# Designing a nanobody against a Haloferax Hth domain-containing protein

The target is an Hth domain-containing protein from Haloferax sulfurifontis, possibly a single domain of it.

Target sequence: MSDGQGHNDYSNTTSTTRSNRSYEDDEFLTAVEMYAPASTREVADEVGCTFRTARTRLERLEAAERIRRKDFDQLTVWLATE

Starting nanobody, numbered sequentially along the chain: QVQLQESGGGLVQAGGSLRLSCAASGSTFSILVMGWYRQAPGKEREFVAGITPRGSAGYADSVKGRFTISRDNDTVYLQMNSLKPEDTAVYYCAALARIGGSLTNVGTYWGQGTQVTVSS

In silico complex, binder last:
């Protein structure tokens, strides 16, 4: 797995031995709570996914009101709401 | 209340280096992000760099590769290398902090600023 950037992640549906694991919401929520606050990169590193995957999942969780973000211009941090 | 105290500004030759420091003080708050902004004469204040408690950092494009932000607890540092005349500005420490026990009550706090002047 590339560190936050996946150029090996072209959609090849006949996958090899590379991991195709599905990430659970709780993995992202746990990472957010662990760092309190957590940057997108910190979440990605903790979960073991790309930056783009982390961003997408965190935005989805924010839309579901499970977490919230605060922006410090070009640095976004995520916080648990509960 | 969060109080921010900057130090390390001054006059330096182009190509030189400076290190800014900013200490946050006060009780009953938690600091979520610390960072630096700058304002040159006649320009809007602009973001320079920010850092989380565990060291994840963000930078303005204009300073990437030349400036490094670091943090030790509630003290933030800005190492400025390869300085250029366009880096001349007042540099402000900034902090995003939670006040009291409320997770929803977050404010931005500012230092008084420190002058950085880069001569050609």
């Amino acid at each position: 797995m590339s560190d936050g950037q996946g150029h090996n992640d072209y959609s090849n549906t006949t996958s090899t031995t590379r991991s195709n694991r599905s990430y659970e919401d709780d993995e992202f929520l746990t990472a957010v709570e662990m760092y309190a606050p957590a940057s997108t990169r910190e979440v990605a590193d903790e979960v073991g996914c790309t930056f783009r995957t982390a961003r997408t999942r965190l935005e989805r969780l924010e839309a579901a009101e499970r977490i919230r973000r605060k922006d410090f211009d070009q640095l976004t941090v995520w916080l648990a709401t509960e | 209340q969060v109080q921010l105290q900057e130090s390390g500004g001054g006059l330096v030759q182009a190509g030189g280096s400076l290190r800014l420091s900013c200490a946050a003080s006060g009780s009953t708050f938690s600091i979520l992000v610390m960072g630096w902004y700058r304002q040159a004469p006649g320009k809007e204040r602009e973001f320079v760099a920010g850092i989380t408690p565990r060291g994840s950092a963000g930078y303005a494009d204009s300073v990437k590769g030349r400036f490094t932000i670091s943090r030790d607890n509630d003290t933030v540092y800005l190492q400025m290398n390869s300085l250029k005349p366009e880096d001349t500005a007042v540099y402000y420490c900034a902090a995003l902090a939670r006040i009291g026990g409320s997770l929803t009550n977050v404010g931005t706090y500012w230092g008084q600023g420190t002058q950085v002047t880069v001569s050609s």

All structures and changes in binding described here are computed predictions, and none has been checked by experiment.

## CDR3 and the target's Arg68

What happens if Thr104Asp puts a negative charge into the binder's CDR3? The result is a far better predicted binder, and it becomes the incumbent, the design on which the next trial builds. Threonine only grazes Arg68, on a strand of the target, whereas aspartate forms a salt bridge with it. This pairing of opposite charges probably explains the gain.

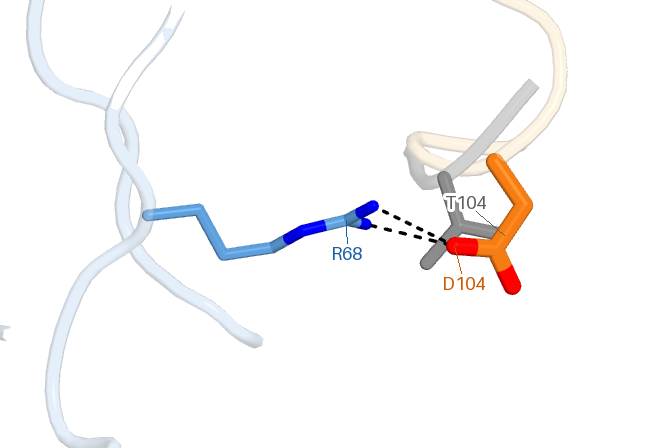
Thr104Asp beside target Arg68, with the old side chain gray, the new one orange and the target blue. Only one of the repeated predictions is pictured each time, with dashes for its possible hydrogen bonds; the text goes by what most predictions agree on, which may be fewer bonds.

And if Asp104Lys reverses that charge? This is a far poorer predicted binder, so Asp104 stays. The salt bridge disappears, and lysine, which target Arg68 would be expected to repel, merely brushes target Glu82. Elsewhere, binder Arg54 gains a hydrogen bond to target Tyr35, but binder Tyr37 loses hold of target Asp73, and binder Pro53 of target Pro37.

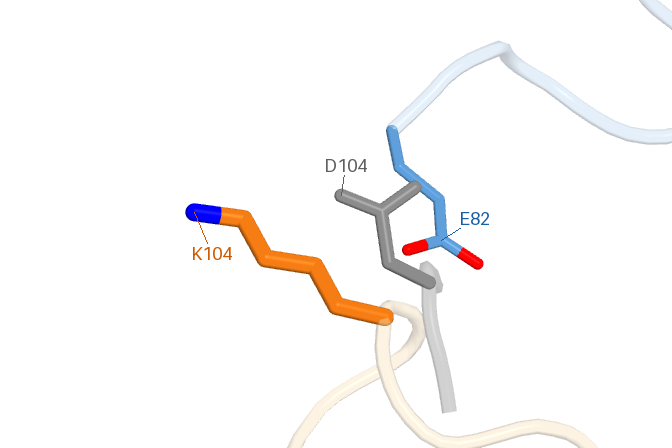
Asp104Lys with target Glu82, the old binder laid onto the new pose.

## Around the target's Pro37

How does the binder respond to Pro53Val in CDR2? It becomes a much poorer predicted binder, and proline is kept. Pro53 rests against Pro37 in a target loop, while the valine variant cannot be placed reliably on the target. Both side chains are nonpolar, so the ring's shape, or its restraint on the backbone, may be what matters.

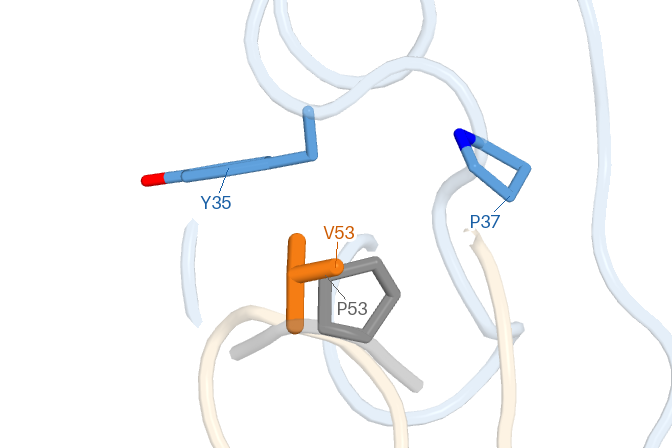
Pro53Val with target Tyr35 and Pro37.

What about Leu32Lys, in CDR1? The variant is a far poorer predicted binder and is dropped. Leucine also lies against target Pro37, and with lysine no trustworthy arrangement of the complex emerges. A plausible reading is that this nonpolar patch offers a charged group nothing in return for the water it must shed.

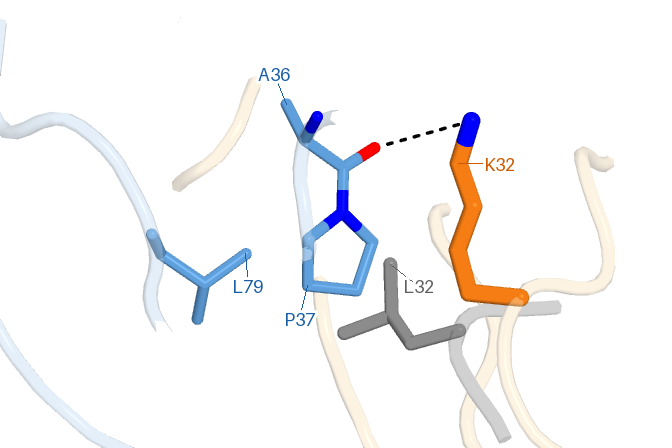
Leu32Lys with target Ala36, Pro37 and Leu79.

## The strands and loop around the target's Phe72

What does an aromatic ring do in CDR3, through Leu96Tyr? It gives an equally good predicted binder, or nearly so, and the incumbent stands. Tyrosine keeps leucine's contacts with target Lys70 and Phe72 and reaches target Leu79 too. However, binder Tyr37 loses target Phe72 and Asp73, and binder Asp104 comes near the like charge of target Glu82. Gains and losses may cancel.

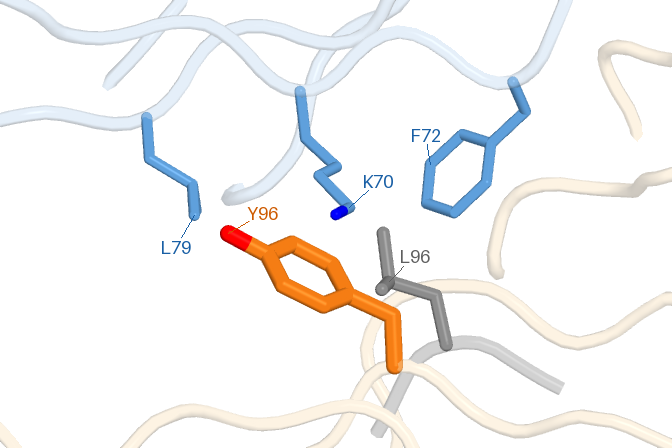
Leu96Tyr with target Lys70, Phe72 and Leu79.

Suppose the same position takes an amide, with Leu96Asn? Now the design is a far poorer predicted binder, and leucine remains. No dependable model of the complex is obtained. Since leucine and tyrosine both cover target Lys70 and Phe72, the position seems to need more nonpolar surface than the short, polar asparagine supplies.

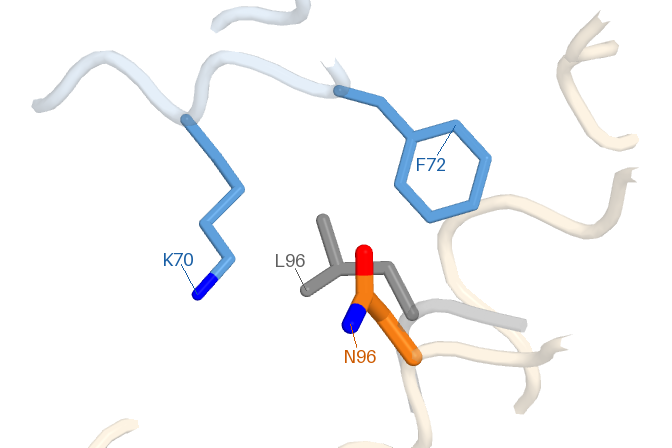
Leu96Asn with target Lys70 and Phe72.

What follows when Gly58Pro stiffens CDR2? The design is a better predicted binder and takes over as the incumbent. Glycine hardly reaches target Leu75, but proline nestles against both it and target Gln74. Binder Val33 also gains contact with Leu75, and the backbone of binder Ser56 hydrogen-bonds to target Glu42, although binder Tyr37 loses its hydrogen bond to target Asp73. Filling unused space probably helps.

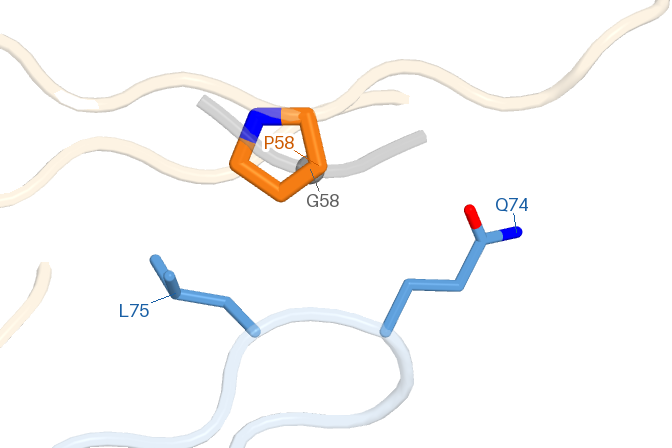
Gly58Pro with target Gln74 and Leu75.

How does replacing another glycine turn out, with Gly35Glu in CDR1? This one is a much poorer predicted binder and is not kept. Gly35 makes only glancing contact with target Phe72, and the variant has no convincing placement. Glutamate may be too large for the space, or its charge may be costly to bury beside an aromatic ring.

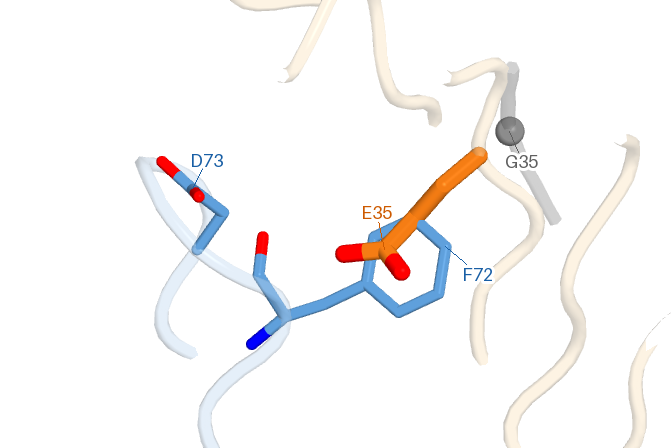
Gly35Glu laid onto the earlier design's pose, with target Phe72 and Asp73.

What is the effect of Val106Thr, which trades a methyl for a hydroxyl in CDR3? The variant is neither a better nor a poorer predicted binder, so valine stays. Both residues lean on target Lys70, which suggests that their shared branched shape is enough for this contact.

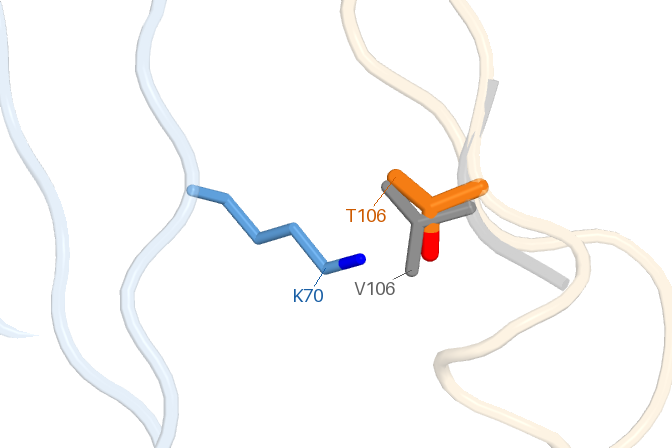
Val106Thr with target Lys70.

## CDR2 and CDR3 at the edges of the site

What if one acid is added and another removed, as in Tyr59Asp/Asp104Ser? The pair makes a far poorer predicted binder, and neither mutation is retained. Binder position 59 only skims target Gln74 before and after, and binder Pro58 loses its packing there. Ser104 has no stable target contact in place of the salt bridge to target Arg68. That loss is a likely cause, though this trial cannot separate the mutations.

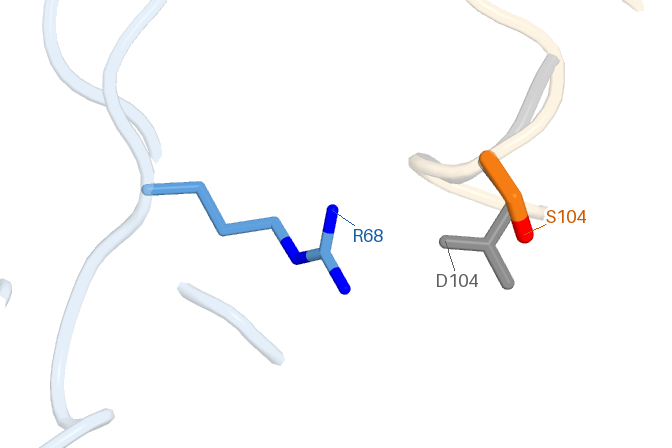
Asp104Ser with target Arg68.

Where does Pro58Ser/Asn105Asp lead? To a better predicted binder, and both mutations pass into the new incumbent. Ser58 still lies against target Leu75 and hydrogen-bonds to target Gln74, as the backbone of binder Tyr59 now does too. The contacts that binder Val33 and Ser56 gained with proline are lost. Binder position 105 has no lasting contact as either residue, but an indirect or electrostatic effect is possible, so neither mutation can take sole credit.

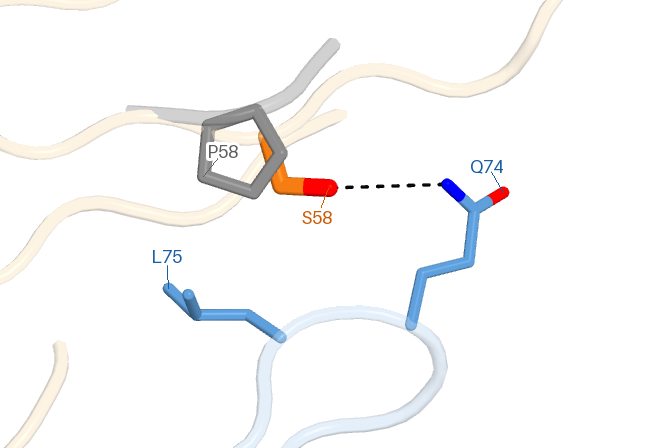
Pro58Ser with target Gln74 and Leu75.

What does a charge do here, with Ser58Asp? It yields a comparable predicted binder, and serine is retained. Aspartate preserves the hydrogen bond to target Gln74 and the contact with target Leu75, adding some packing against Gln74. Apparently either small polar residue can fill the role.

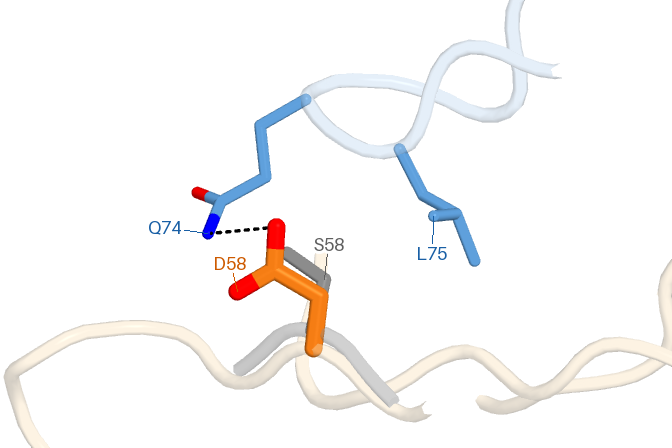
Ser58Asp with target Gln74 and Leu75.

## The CDRs across the target's nonpolar face

How much changes with Met34Leu in the binder's CDR1? Very little: it is about as good a predicted binder, and the incumbent keeps methionine. Either residue scarcely meets target Phe72, so this exchange of nonpolar side chains has little interface to alter.

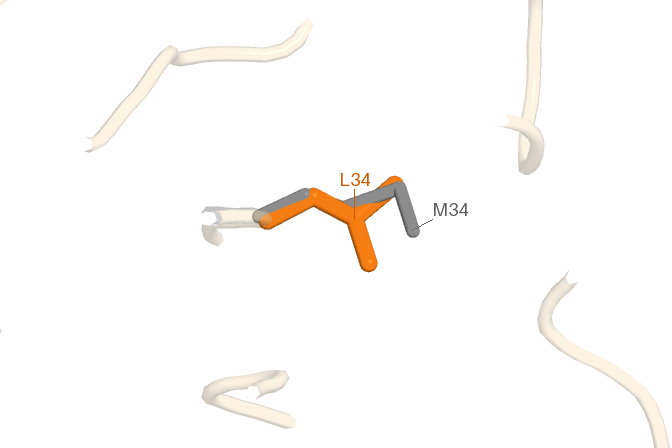
Met34Leu in the binder, with no target residue near enough to be drawn.

What happens when Ser58Ala removes the serine hydroxyl? The design is a similarly good predicted binder, and Ser58 stays. Alanine sits against target Gln74 and Leu75, while the hydrogen bonds to Gln74 from binder positions 58 and 59 vanish. Those bonds therefore look dispensable, which cautions against crediting them for the gain from Pro58Ser/Asn105Asp.

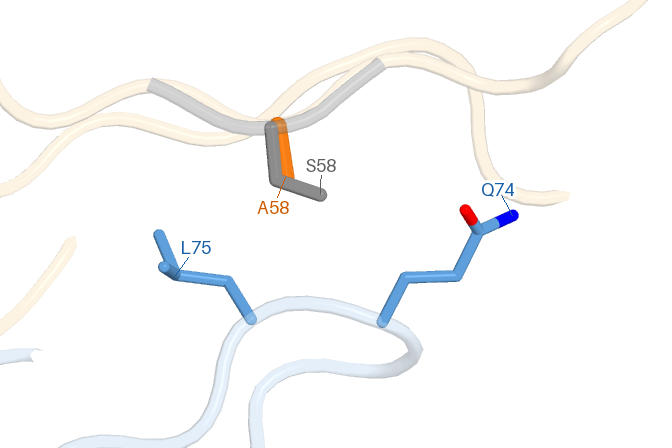
Ser58Ala with target Gln74 and Leu75.

And if one side chain shrinks while another grows, in Leu32Ser/Ser58Trp? That is a far poorer predicted binder, and both mutations are discarded. In the incumbent, Leu32 covers target Pro37 and Leu79, and Ser58 meets target Gln74 and Leu75. The variant's position on the target is too uncertain to read. Lost nonpolar contact, crowding by tryptophan, or both could be responsible.

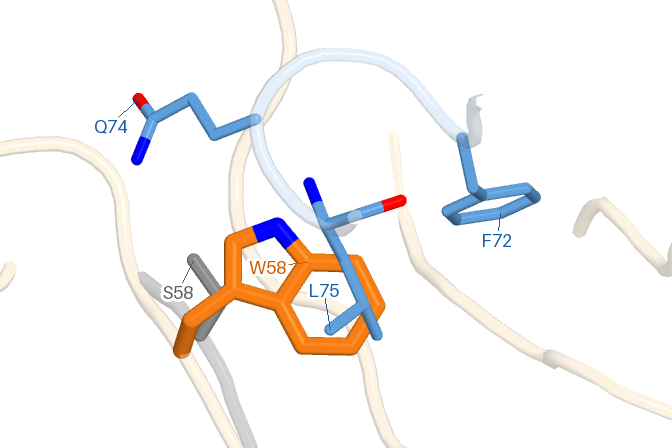
Ser58Trp laid onto the earlier design's pose, with target Phe72, Gln74 and Leu75.

How does Leu32Gln fare? It is a much poorer predicted binder, leaving the incumbent in place. Glutamine keeps target Pro37 but loses target Leu79. Binder Ser58 shifts its hydrogen bond to the backbone of target Gln74, binder Tyr59 loses its own, and binder Leu96 moves from target Lys70 to Phe72. Even an uncharged polar group seems ill suited to leucine's patch.

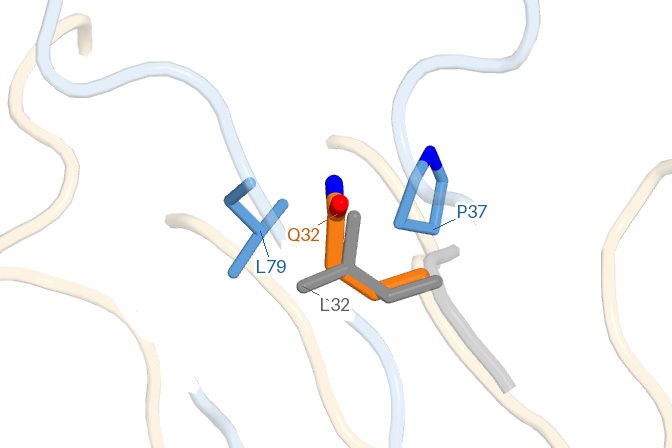
Leu32Gln with target Pro37 and Leu79.

What comes of changing CDR2 and CDR3 together, with Gly50Ser/Leu96Met? A far poorer predicted binder results and is set aside. Gly50 lightly touches target Phe72 and Leu75, and serine only the latter. Methionine keeps target Lys70 and adds Phe72, while binder Val33 gains Leu75. Against that, binder Phe47 loses Phe72, and binder Ser56 and Ser58 lose their hydrogen bonds to target Ser39 and Gln74. Either mutation might be disturbing the surrounding fit.

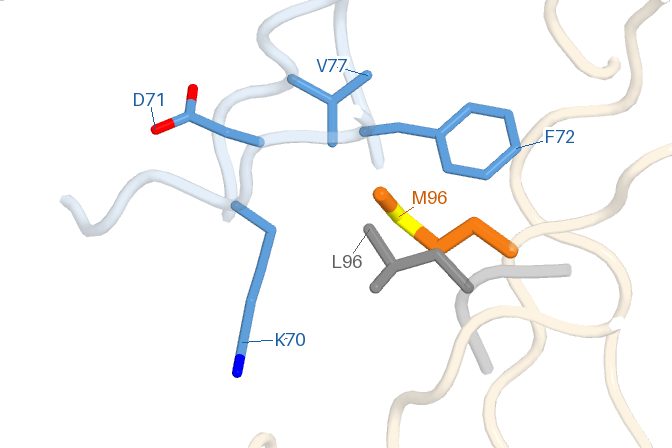
Leu96Met with target Lys70, Asp71, Phe72 and Val77.

What about a ring in CDR1, through Leu32His? Histidine makes a far poorer predicted binder, so leucine stays. It contacts target Pro37 and Leu79 just as leucine does, and the hydrogen bonds to target Gln74 change as they do with Leu32Gln. These contacts do not explain so large a drop, though histidine's polarity or flat shape may contribute.

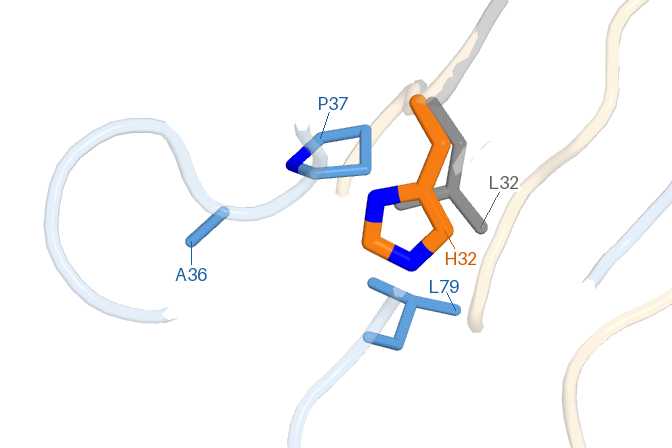
Leu32His with target Ala36, Pro37 and Leu79.

How does Val33Ile/Ser58Ala compare with the incumbent? It is a poorer predicted binder and is not adopted. Isoleucine keeps valine's contacts with target Phe72 and Val77 and adds target Leu75, while alanine again gives up the hydrogen bonding to target Gln74. Because Ser58Ala alone makes little difference, Val33Ile is the likely cause, at least in this pairing. Its extra carbon may crowd an already snug site.

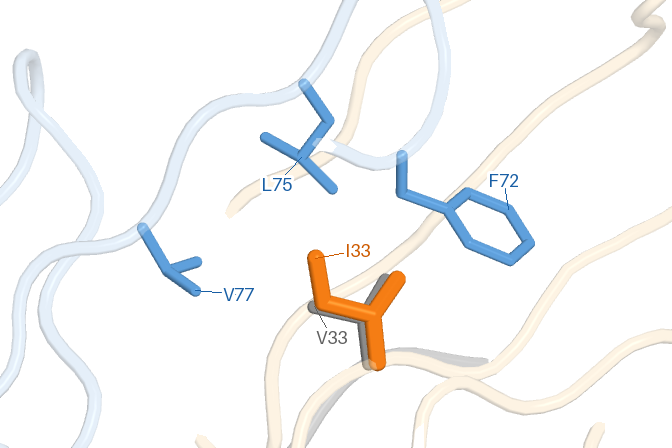
Val33Ile with target Phe72, Leu75 and Val77.

## The whole interface

The best design overall carries Gly58Ser/Thr104Asp/Asn105Asp relative to the starting nanobody. It is a far better predicted binder than the start, and its interface is modelled with confidence.

Final sequence: QVQLQESGGGLVQAGGSLRLSCAASGSTFSILVMGWYRQAPGKEREFVAGITPRGSASYADSVKGRFTISRDNDTVYLQMNSLKPEDTAVYYCAALARIGGSLDDVGTYWGQGTQVTVSS

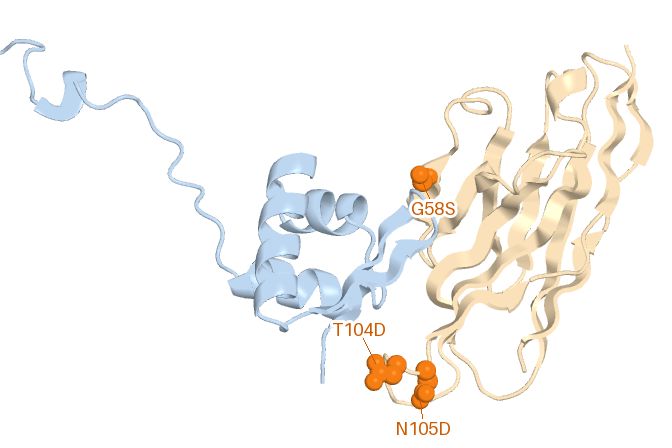
The final complex, with the target pale blue, the binder pale orange and the side chains that differ from the start as orange spheres.

So what does this target want from a binder? The predictions favor aspartate at binder position 104, paired with target Arg68, alongside a closely fitted nonpolar core. In that core, binder Leu32 covers target Pro37 and Leu79, binder Pro53 meets the same proline, and binder Val33, Tyr37, Phe47 and Ala94 gather around target Phe72. Beside target Lys70, binder position 96 accepts leucine or tyrosine, and position 106 valine or threonine.

At the rim, the predictions favor a small side chain at binder position 58, against target Gln74 and Leu75. With Asp105 present in the binder, serine, aspartate and alanine serve about equally. Binder Thr52, Arg54 and Ser56 supply hydrogen bonds and Leu103 adds packing, although no trial tests them.

The predictions disfavor lysine at binder position 104, polar or charged replacements for Leu32, asparagine at 96, valine at 53, glutamate at 35 and probably extra bulk at 33. An added contact does not by itself make a better predicted binder, so each mutation has to be judged together with what it changes elsewhere in the interface.